Target, an acyl-CoA synthetase sequence from Actinomycetes (possibly a single domain): MASREVEDAVYTHPDVAEVAVIGTPDDKWIEAITAVVVLREDAAGVTPDGLIAHVKERIAPFKVPKQVVFVDELPRNQSGKLLKRELRATL

Starting antibody Fv: VH: QVQLVQSGAEVKKPGASVKLSCKASGYKKHFLKIHWVRQAPGQSLEWLGWIFFPIDKTQYSQKFQDRVTITRDTSARTSYMELSSLRSGDTAVYFCARDNPKQLTNIFAYWGKGTLVTVSS VL: DIQMTQSPDSLAVSLGERATINCKSSQSLYDDEYDLNYLAWYQQKPGQPPKVLIYWASNRASGVPDRFSASGSGTDFTLTISSLQAADVAVYYCHQFLSKQLTFGQGTKVEIK

Backbone model:
């Protein structure tokens, strides 16, 4: 499964500013899909379970993240490339 | 802005345990990853482990994993580090530290002032 | 574990002169996917916690004077103080954060000659 499809579904939530998806869509191992989300500054009342429910209505069940983690910023190098290795190291 | 406030000095006997605290303030809403690092007198820095608050995930130094426990209280924005079976070689200053939010890595950009733990035999 | 070895253990340098500290890792710290070296440098003055000087091998942290510079890739890294000031008397540590087991060099003490 492409992480982009899951990211796009998460981005449909109006309070999401940034998202990174970690894990693999290959379900041979039932790997965990984690969405790492930066909320907008004015977001209120958004929970990981609420965001999972939002995504569940928009994509196939096996693509739904099993875990949502909120962070303040996503790690990027000087060219702006997302450092998914650093996210995987923490999660 | 970012501040890590640590508990006060401790004096312990060999065989006891110590539990230190580190309260984080001055950061944004969510992400909190706290490292624990110690430094014995005249020695280098020695990493003990980290805790990632949102999912209560820990990573421990292999050297200390049998004796160290790192926990958190998310509402208090506080990490605790407990070291058991203390011996004189555990006399050190114990720091908490956190990464740079923009990098979200294991770089120690912010440090507490440290807590001296003295283990006297 | 990735071993970090600094040289020299101590260094005496006249005010205004160049100080050079070397750090060698037992394994490459370079990640070619991101073009990053997983190395940081810290300064520690007596009675204080360490302070980050350099991250990603060559990037100065905010507020660090431009007389501090760093270079290197892979296994060999260098911290340079181009014109030593009295405030630069400290112990300097390199630190690798590529491995899940984070390790530091043994430190280099910099003194005024």
């Amino acid at each position: 499964m492409a992480s982009r499809e899951v990211e796009d579904a998460v981005y449909t939530h109006p309070d999401v500013a940034e998202v990174a998806v970690i894990g693999t869509p290959d379900d041979k191992w039932i790997e965990a899909i984690t969405a790492v989300v930066v909320l907008r500054e004015d977001a209120a009342g958004v929970t990981p379970d609420g965001l999972i429910a939002h995504v569940k209505e928009r994509i196939a069940p096996f693509k739904v993240p099993k875990q949502v983690v909120f962070v303040d910023e996503l790690p990027r190098n000087q060219s702006g490339k997302l450092l998914k290795r650093e996210l995987r190291a923490t999660l | 802005q970012v501040q890590l406030v640590q508990s006060g000095a401790e004096v312990k006997k060999p065989g006891a345990s110590v539990k230190l605290s580190c309260k984080a303030s001055g950061y944004k809403k969510h992400f909190l990853k706290i490292h624990w690092v110690r430094q014995a007198p005249g020695q280098s820095l020695e990493w003990l482990g980290w805790i990632f608050f949102p999912i209560d995930k820990t990573q421990y130094s292999q050297k200390f994993q049998d004796r160290v426990t790192i926990t958190r209280d998310t509402s208090a924005r506080t990490s605790y580090m407990e070291l058991s079976s203390l011996r004189s070689g555990d006399t050190a200053v114990y720091f908490c530290a956190r990464d740079n939010p923009k990098q979200l890595t294991n770089i120690f950009a912010y440090w507490g002032k440290g807590t001296l733990v003295t283990v006297s035999s | 574990d990735i071993q970090m070895t600094q040289s020299p253990d101590s260094l005496a340098v006249s005010l205004g002169e160049r100080a050079t500290i070397n750090c060698k890792s037992s394994q490459s710290l370079y990640d070619d996917e991101y073009d990053l070296n997983y190395l940081a440098w810290y300064q520690q003055k007596p009675g204080q916690p360490p302070k980050v000087l350099i991250y990603w091998a060559s990037n100065r942290a905010s507020g660090v004077p431009d007389r501090f510079s760093a270079s290197g890739s892979g296994t060999d890294f260098t911290l340079t103080i181009s014109s030593l000031q009295a405030a630069d008397v400290a112990v300097y540590y390199c630190h690798q954060f590529l491995s899940k087991q984070l390790t530091f060099g043994q430190g280099t003490k910099v003194e005024i000659k």

The site spans a strand and loop at target residues 69–75, then a loop and helix running from N77 to the terminal L91. Broadly, VH covers V69–P75 and the helix end, while VL covers Q78–E86. Binder residues are marked VH or VL and numbered sequentially along each chain; unmarked residues are the target's. All structures and outcomes here are model predictions, not experimental measurements.

## Trial 1

The first mutations are VH K28R/L104K and VL Y34L. VH K28 forms a salt bridge with E41, and VH L104 packs against P75 and L87. VL Y34 lies against K81, L83 and R85 while hydrogen-bonding to the backbone of K84 and R85.

The variant scores far below the baseline. With no reliable pose, the cause is open, though a charge beside hydrophobic P75 and L87 is a plausible problem.

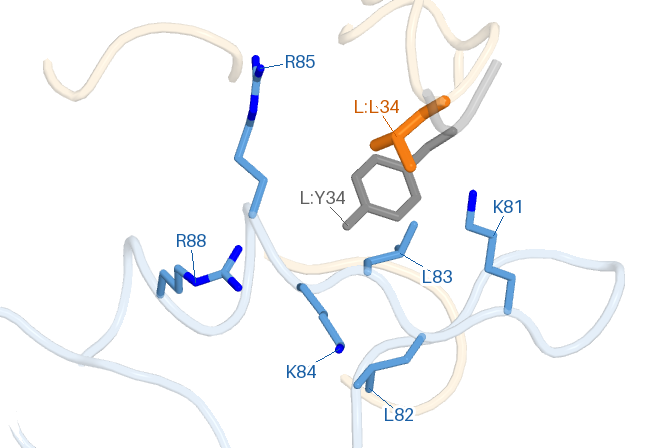
VL Y34L near K81, L83 and R85, with the old side chain gray, the new one orange and target residues blue. In every panel, a dashed line is a polar contact in that particular model; the discussion ignores those that don't recur across predictions.

## Trial 2

VL Y38F removes the hydroxyl from a tyrosine that touches and hydrogen-bonds to E86.

This is predicted to be tolerated, with no gain, so it is not kept. The phenylalanine rests against R85 instead, suggesting that the E86 bond is dispensable.

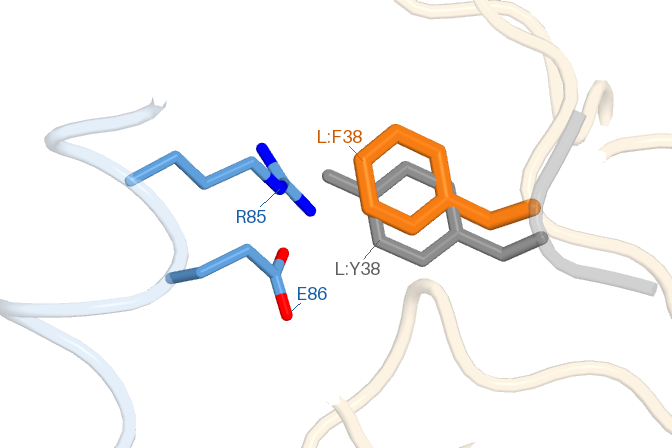
VL Y38F beside R85 and E86.

## Trial 3

VH H30I accompanies VL Y34F. The histidine contacts F70 and V71 and bonds to D72 through its backbone; the tyrosine bonds to the K84–R85 backbone.

The pair comes out behind in the prediction. VH I30 makes no lasting contact, and VL F34 keeps only K81 and L83. Either loss could be responsible.

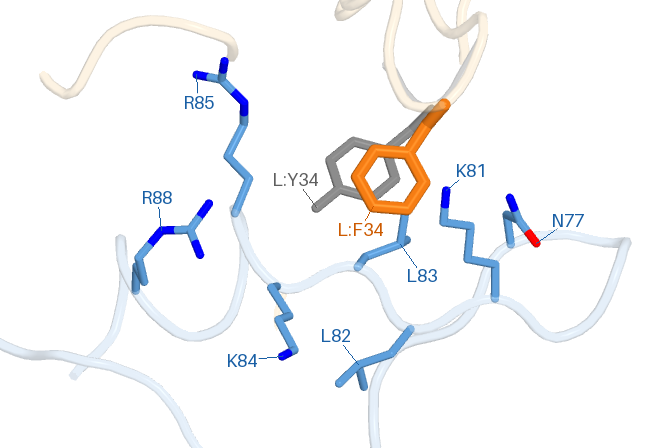
VL Y34F near K81, L83, K84 and R85.

## Trial 4

Next is VH F52S/P54L/K102E. VH F52 covers V69, T90 and L91, VH P54 touches V69, and VH K102 lies against E73.

The calculation strongly disfavors it and gives no dependable pose. Serine would leave a hydrophobic patch uncovered, and glutamate could repel E73, but these effects cannot be separated.

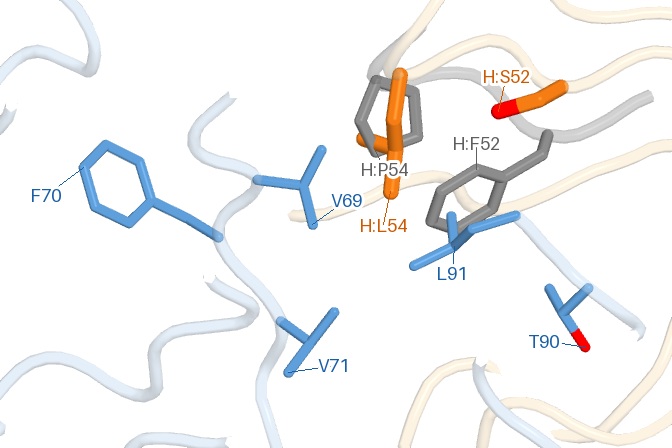
VH F52S/P54L by V69, T90 and L91.

## Trial 5

VH K29L/F52I/Q103H changes the ring over V69, T90 and L91, along with VH K29 and VH Q103, which graze D72 and P75 respectively.

It scores below the baseline. VH I52 reaches only L91, VH L29 makes no stable contact, and VH H103 still just brushes P75. VH F31 picks up the patch, but VH K33 loses its bond to T90 and VH W50 its packing there. Isoleucine may be too small to replace the ring.

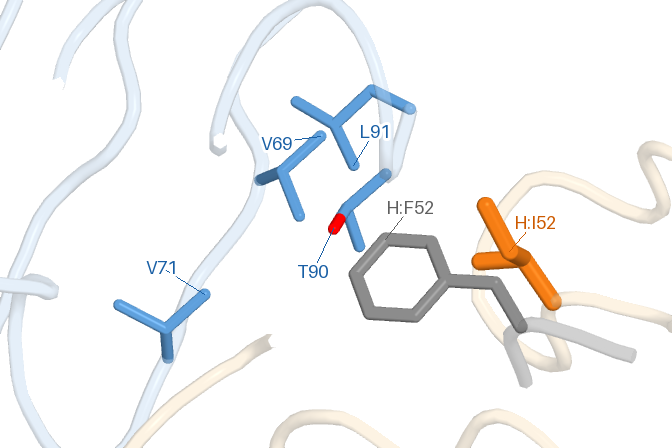
VH F52I near V69, T90 and L91.

## Trial 6

VH K57M is paired with VL Y34W. The lysine lies along T90 and L91 and bonds to the L91 backbone, while the tyrosine sits against K81, L83 and R85.

The combination is predicted to be very damaging, and no trustworthy pose emerges. Methionine cannot make the lysine's hydrogen bond, and tryptophan may fit poorly; either could matter.

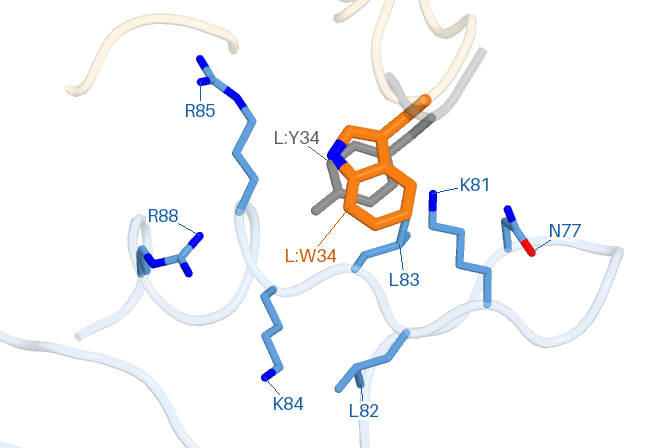
VL Y34W among K81, L83, K84 and R85.

## Trial 7

VL L98R replaces a leucine in marginal contact with R85.

It scores level with the baseline and is not carried forward. The arginine puts positive charge near R85 at no evident cost, perhaps because both side chains can reach solvent.

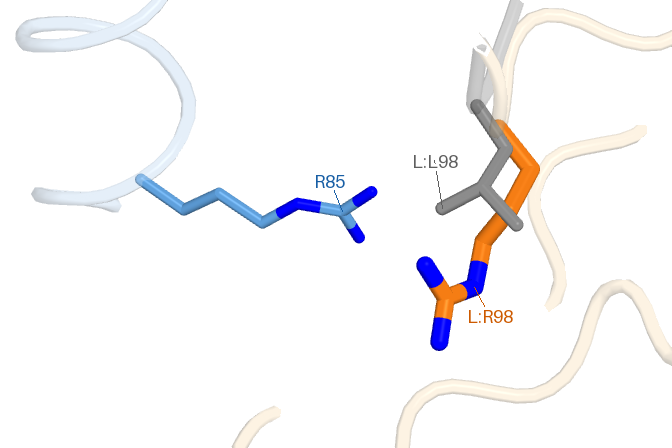
VL L98R next to R85.

## Trial 8

VH K28T shortens the lysine that pairs with E41 and rests on D72.

The calculation favors this mutation, and it enters the baseline. Threonine only grazes D72, and the VH L104–P75 and VH T105–E86 contacts also disappear. These losses do not explain the gain, but the salt bridge is apparently unnecessary.

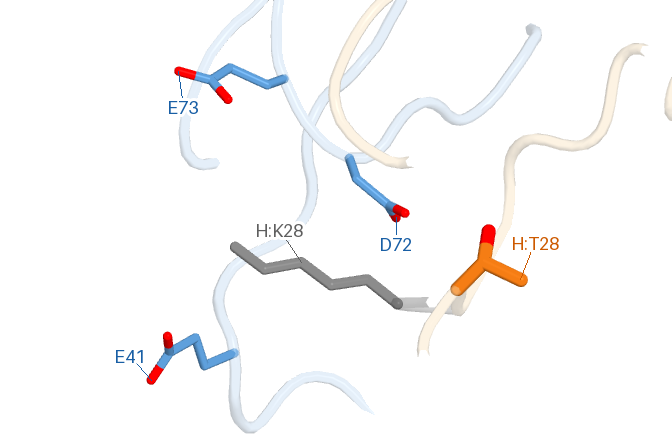
VH K28T near E41, D72 and E73.

## Trial 9

VH I55N comes with VL Y34W/L98A. VH I55 packs against L91 and VL L98 against R85. VL Y34 now adds a bond from its backbone to N77.

This set comes out far behind in the prediction, without a credible pose. Asparagine seems a poor partner for L91, and this is another poor result involving VL W34, though neither is isolated.

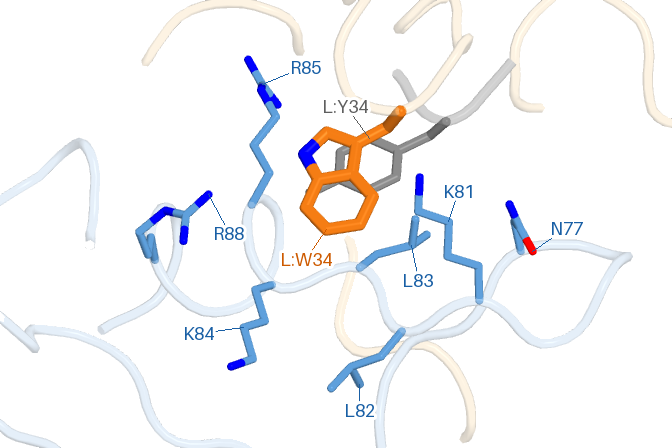
VL Y34W by N77, K81, L83 and R85.

## Trial 10

Here the mutations are VH H30Y/F31Y and VL D31N. VH H30 touches F70 and bonds to D72 through its backbone, VH F31 skims F70–D72, and VL D31 forms a salt bridge with R85.

The variant scores above the baseline and replaces it. VH Y30 spreads across L39, F70 and V71, and both new tyrosines make backbone bonds to D72. VL N31 gives up the salt bridge. Broader hydrophobic coverage may outweigh that loss, although no single mutation can take the credit.

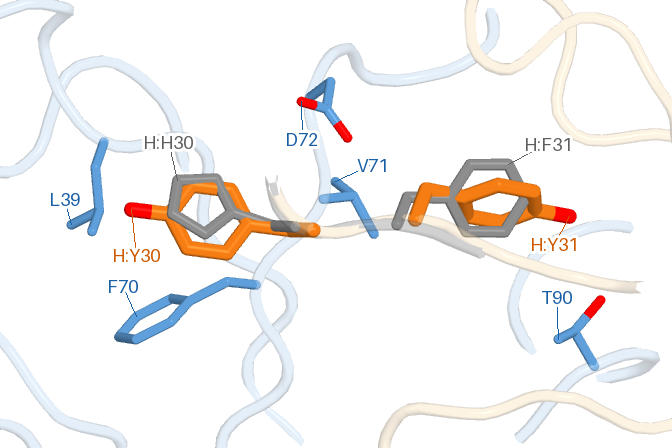
VH H30Y/F31Y near L39, F70, V71 and D72.

## Trial 11

VH I55A trims the side chain that packs against L91.

On its own, it is predicted to be severely damaging. Alanine loses L91 and only brushes Q67. The likely lesson is that this position needs enough hydrophobic bulk to reach the terminal leucine.

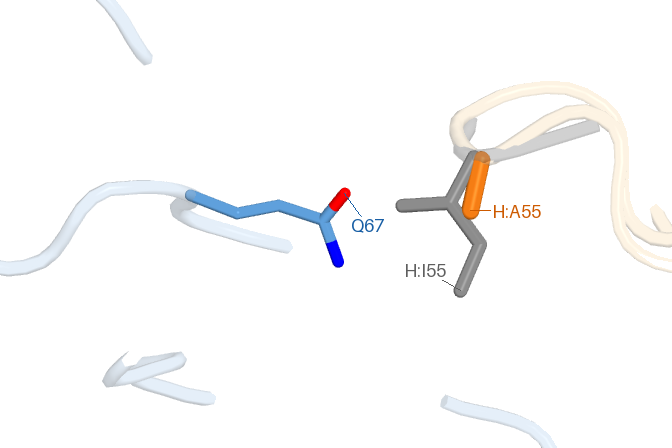
VH I55A near Q67, with the old binder overlaid on the new pose.

## Trial 12

VH L104F and VL L98F turn two leucines into aromatics. The first currently touches V71 and P75; the second bonds to R85 through its backbone.

Together they are predicted to be advantageous, and both join the baseline. VH F104 contacts V71, P75, L87 and T90, while VH Q103 takes over from VH K102 at E73. VL F98 simply keeps the backbone bond. Better filling of the hydrophobic surface by VH F104 is the likelier explanation, but it is not tested alone.

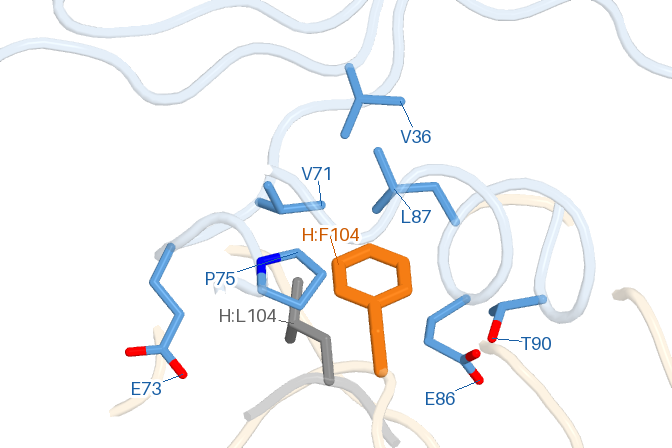
VH L104F among V71, P75, L87 and T90.

## Trial 13

VH K33R is combined with VL Y34F. The lysine touches and hydrogen-bonds to T90, and the tyrosine bonds to the K84–R85 backbone.

The calculation has no clear preference, so the baseline stays. Arginine keeps both T90 interactions. Phenylalanine loses the K84–R85 bonds but retains the packing and the backbone bond to N77. The ring therefore seems more important than its hydroxyl, which casts suspicion on VH H30I in trial 3.

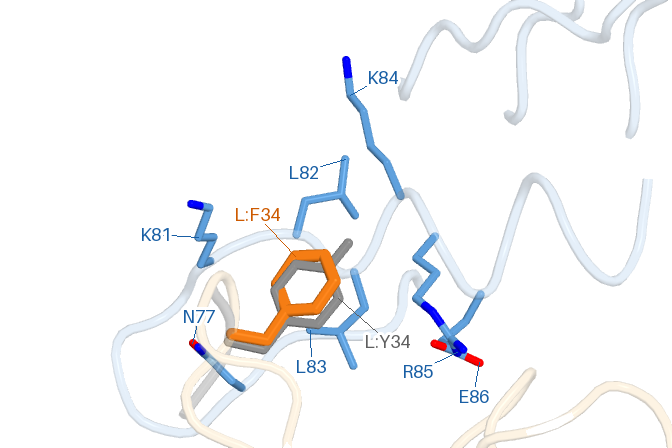
VL Y34F alongside N77, K81, L83 and R85.

## Trial 14

VH K33N/W50N and VL W56V shrink three side chains. The two VH residues contact T90, and VL W56 packs against L83.

The result scores well below the baseline. VH N33 hardly reaches T90, and the other two lose stable contact. The pose shifts, separating VH Q103 from E73 and VH F104 from V71. The shorter side chains probably leave the helix poorly supported.

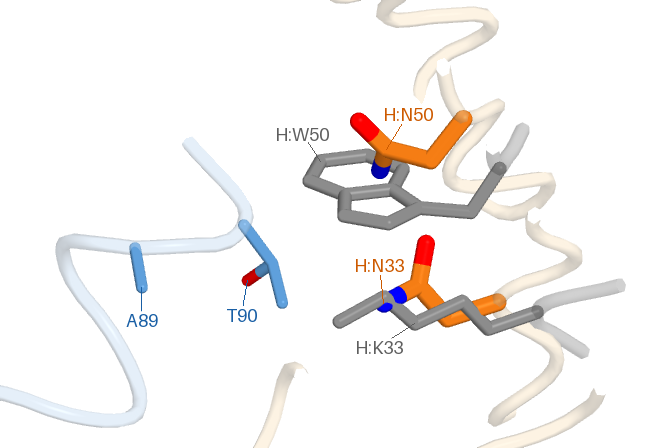
VH K33N/W50N by A89 and T90.

## Trial 15

VH K29R joins VL E33M/Y34W. VH K29 bonds to D72 through its backbone, VL E33 forms a salt bridge with K81, and VL Y34 bonds to N77, K84 and R85.

These are heavily disfavored by the calculation. VH R29 adds bonds to the E41 and A43 backbone, but VL M33 loses the salt bridge. VL W34 still packs but makes none of the tyrosine's bonds, and the VL L36–N77 and VL W56–L83 contacts vanish. Disruption on the VL side is the probable cause.

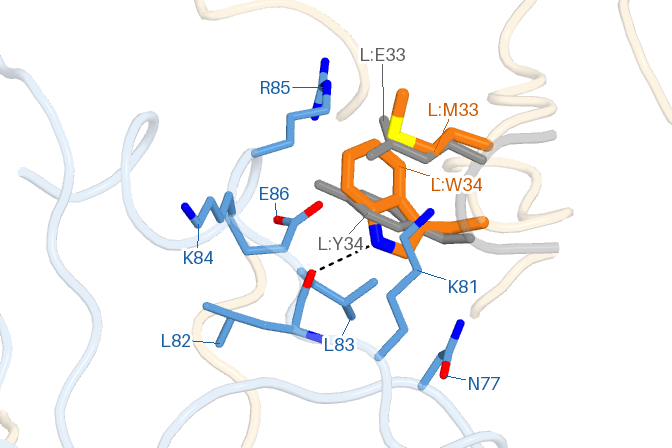
VL E33M/Y34W near N77, K81, L83 and R85.

## Trial 16

VH Y31K/P54Y replaces a tyrosine whose backbone bonds to D72 and a proline that just grazes V69.

The prediction puts it far behind. VH Y54 packs against V69, but VH K31 loses the D72 bond and VH Q103 loses E73. Since the lost bond is a backbone one, the mutations may be changing how the loops sit.

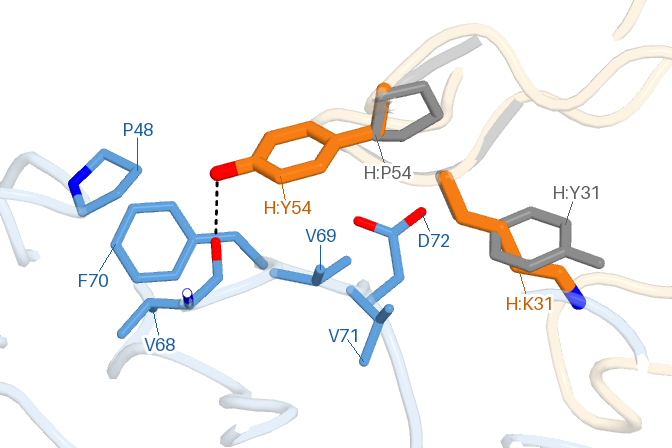
VH Y31K/P54Y near V69, F70 and D72.

## Trial 17

VH K33R/F52N/I55L alters the lysine bonded to T90, the ring over V69, T90 and L91, and the isoleucine against L91.

It scores far below the baseline. VH N52 trades its packing for a bond to the T90 backbone, VH R33 loses its hydrogen bond, and VH L55 touches V69 and L91. Losing the ring is the leading suspect, consistent with trials 4 and 5, though it is never changed alone.

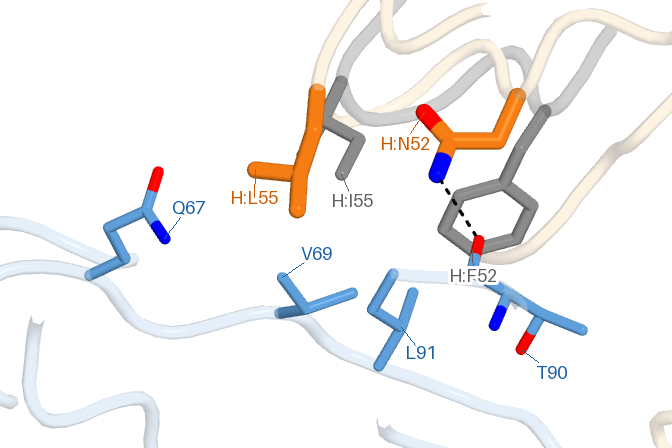
VH F52N/I55L by V69, T90 and L91.

## The final design and what the target wants

The best design comes from trial 12 and carries VH K28T/H30Y/F31Y/L104F and VL D31N/L98F. It scores far above the start, with a confidently modelled interface.

Final sequence: VH: QVQLVQSGAEVKKPGASVKLSCKASGYTKYYLKIHWVRQAPGQSLEWLGWIFFPIDKTQYSQKFQDRVTITRDTSARTSYMELSSLRSGDTAVYFCARDNPKQFTNIFAYWGKGTLVTVSS VL: DIQMTQSPDSLAVSLGERATINCKSSQSLYNDEYDLNYLAWYQQKPGQPPKVLIYWASNRASGVPDRFSASGSGTDFTLTISSLQAADVAVYYCHQFFSKQLTFGQGTKVEIK

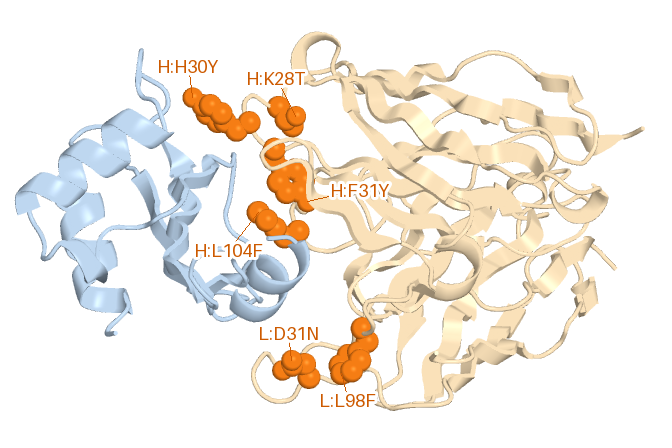
The final complex, with the target pale blue, the binder pale orange and side chains that differ from the start as orange spheres.

The predictions favor hydrophobic coverage by VH: aromatics at VH 30 over L39, F70 and V71, at VH 52 over V69, T90 and L91, and at VH 104 between V71, P75, L87 and T90. VH I55 against L91 has the most direct support. Around these, they favor keeping VH W50 and long basic side chains at VH 33 and 57 by the helix end, plus the bonds from VH 29–31 and VH Q103 to D72 and E73.

On VL, they favor tyrosine or phenylalanine at position 34 against K81, L83 and R85, with VL E33 retained at K81 and VL W56 at L83. The salt bridges from VH 28 and VL 31, and the hydroxyl of VL Y38, appear expendable. The changes to avoid are shrinking VH 55 and, on evidence from combined mutations only, removing the VH 52 ring, shortening the side chains around T90, or placing tryptophan at VL 34.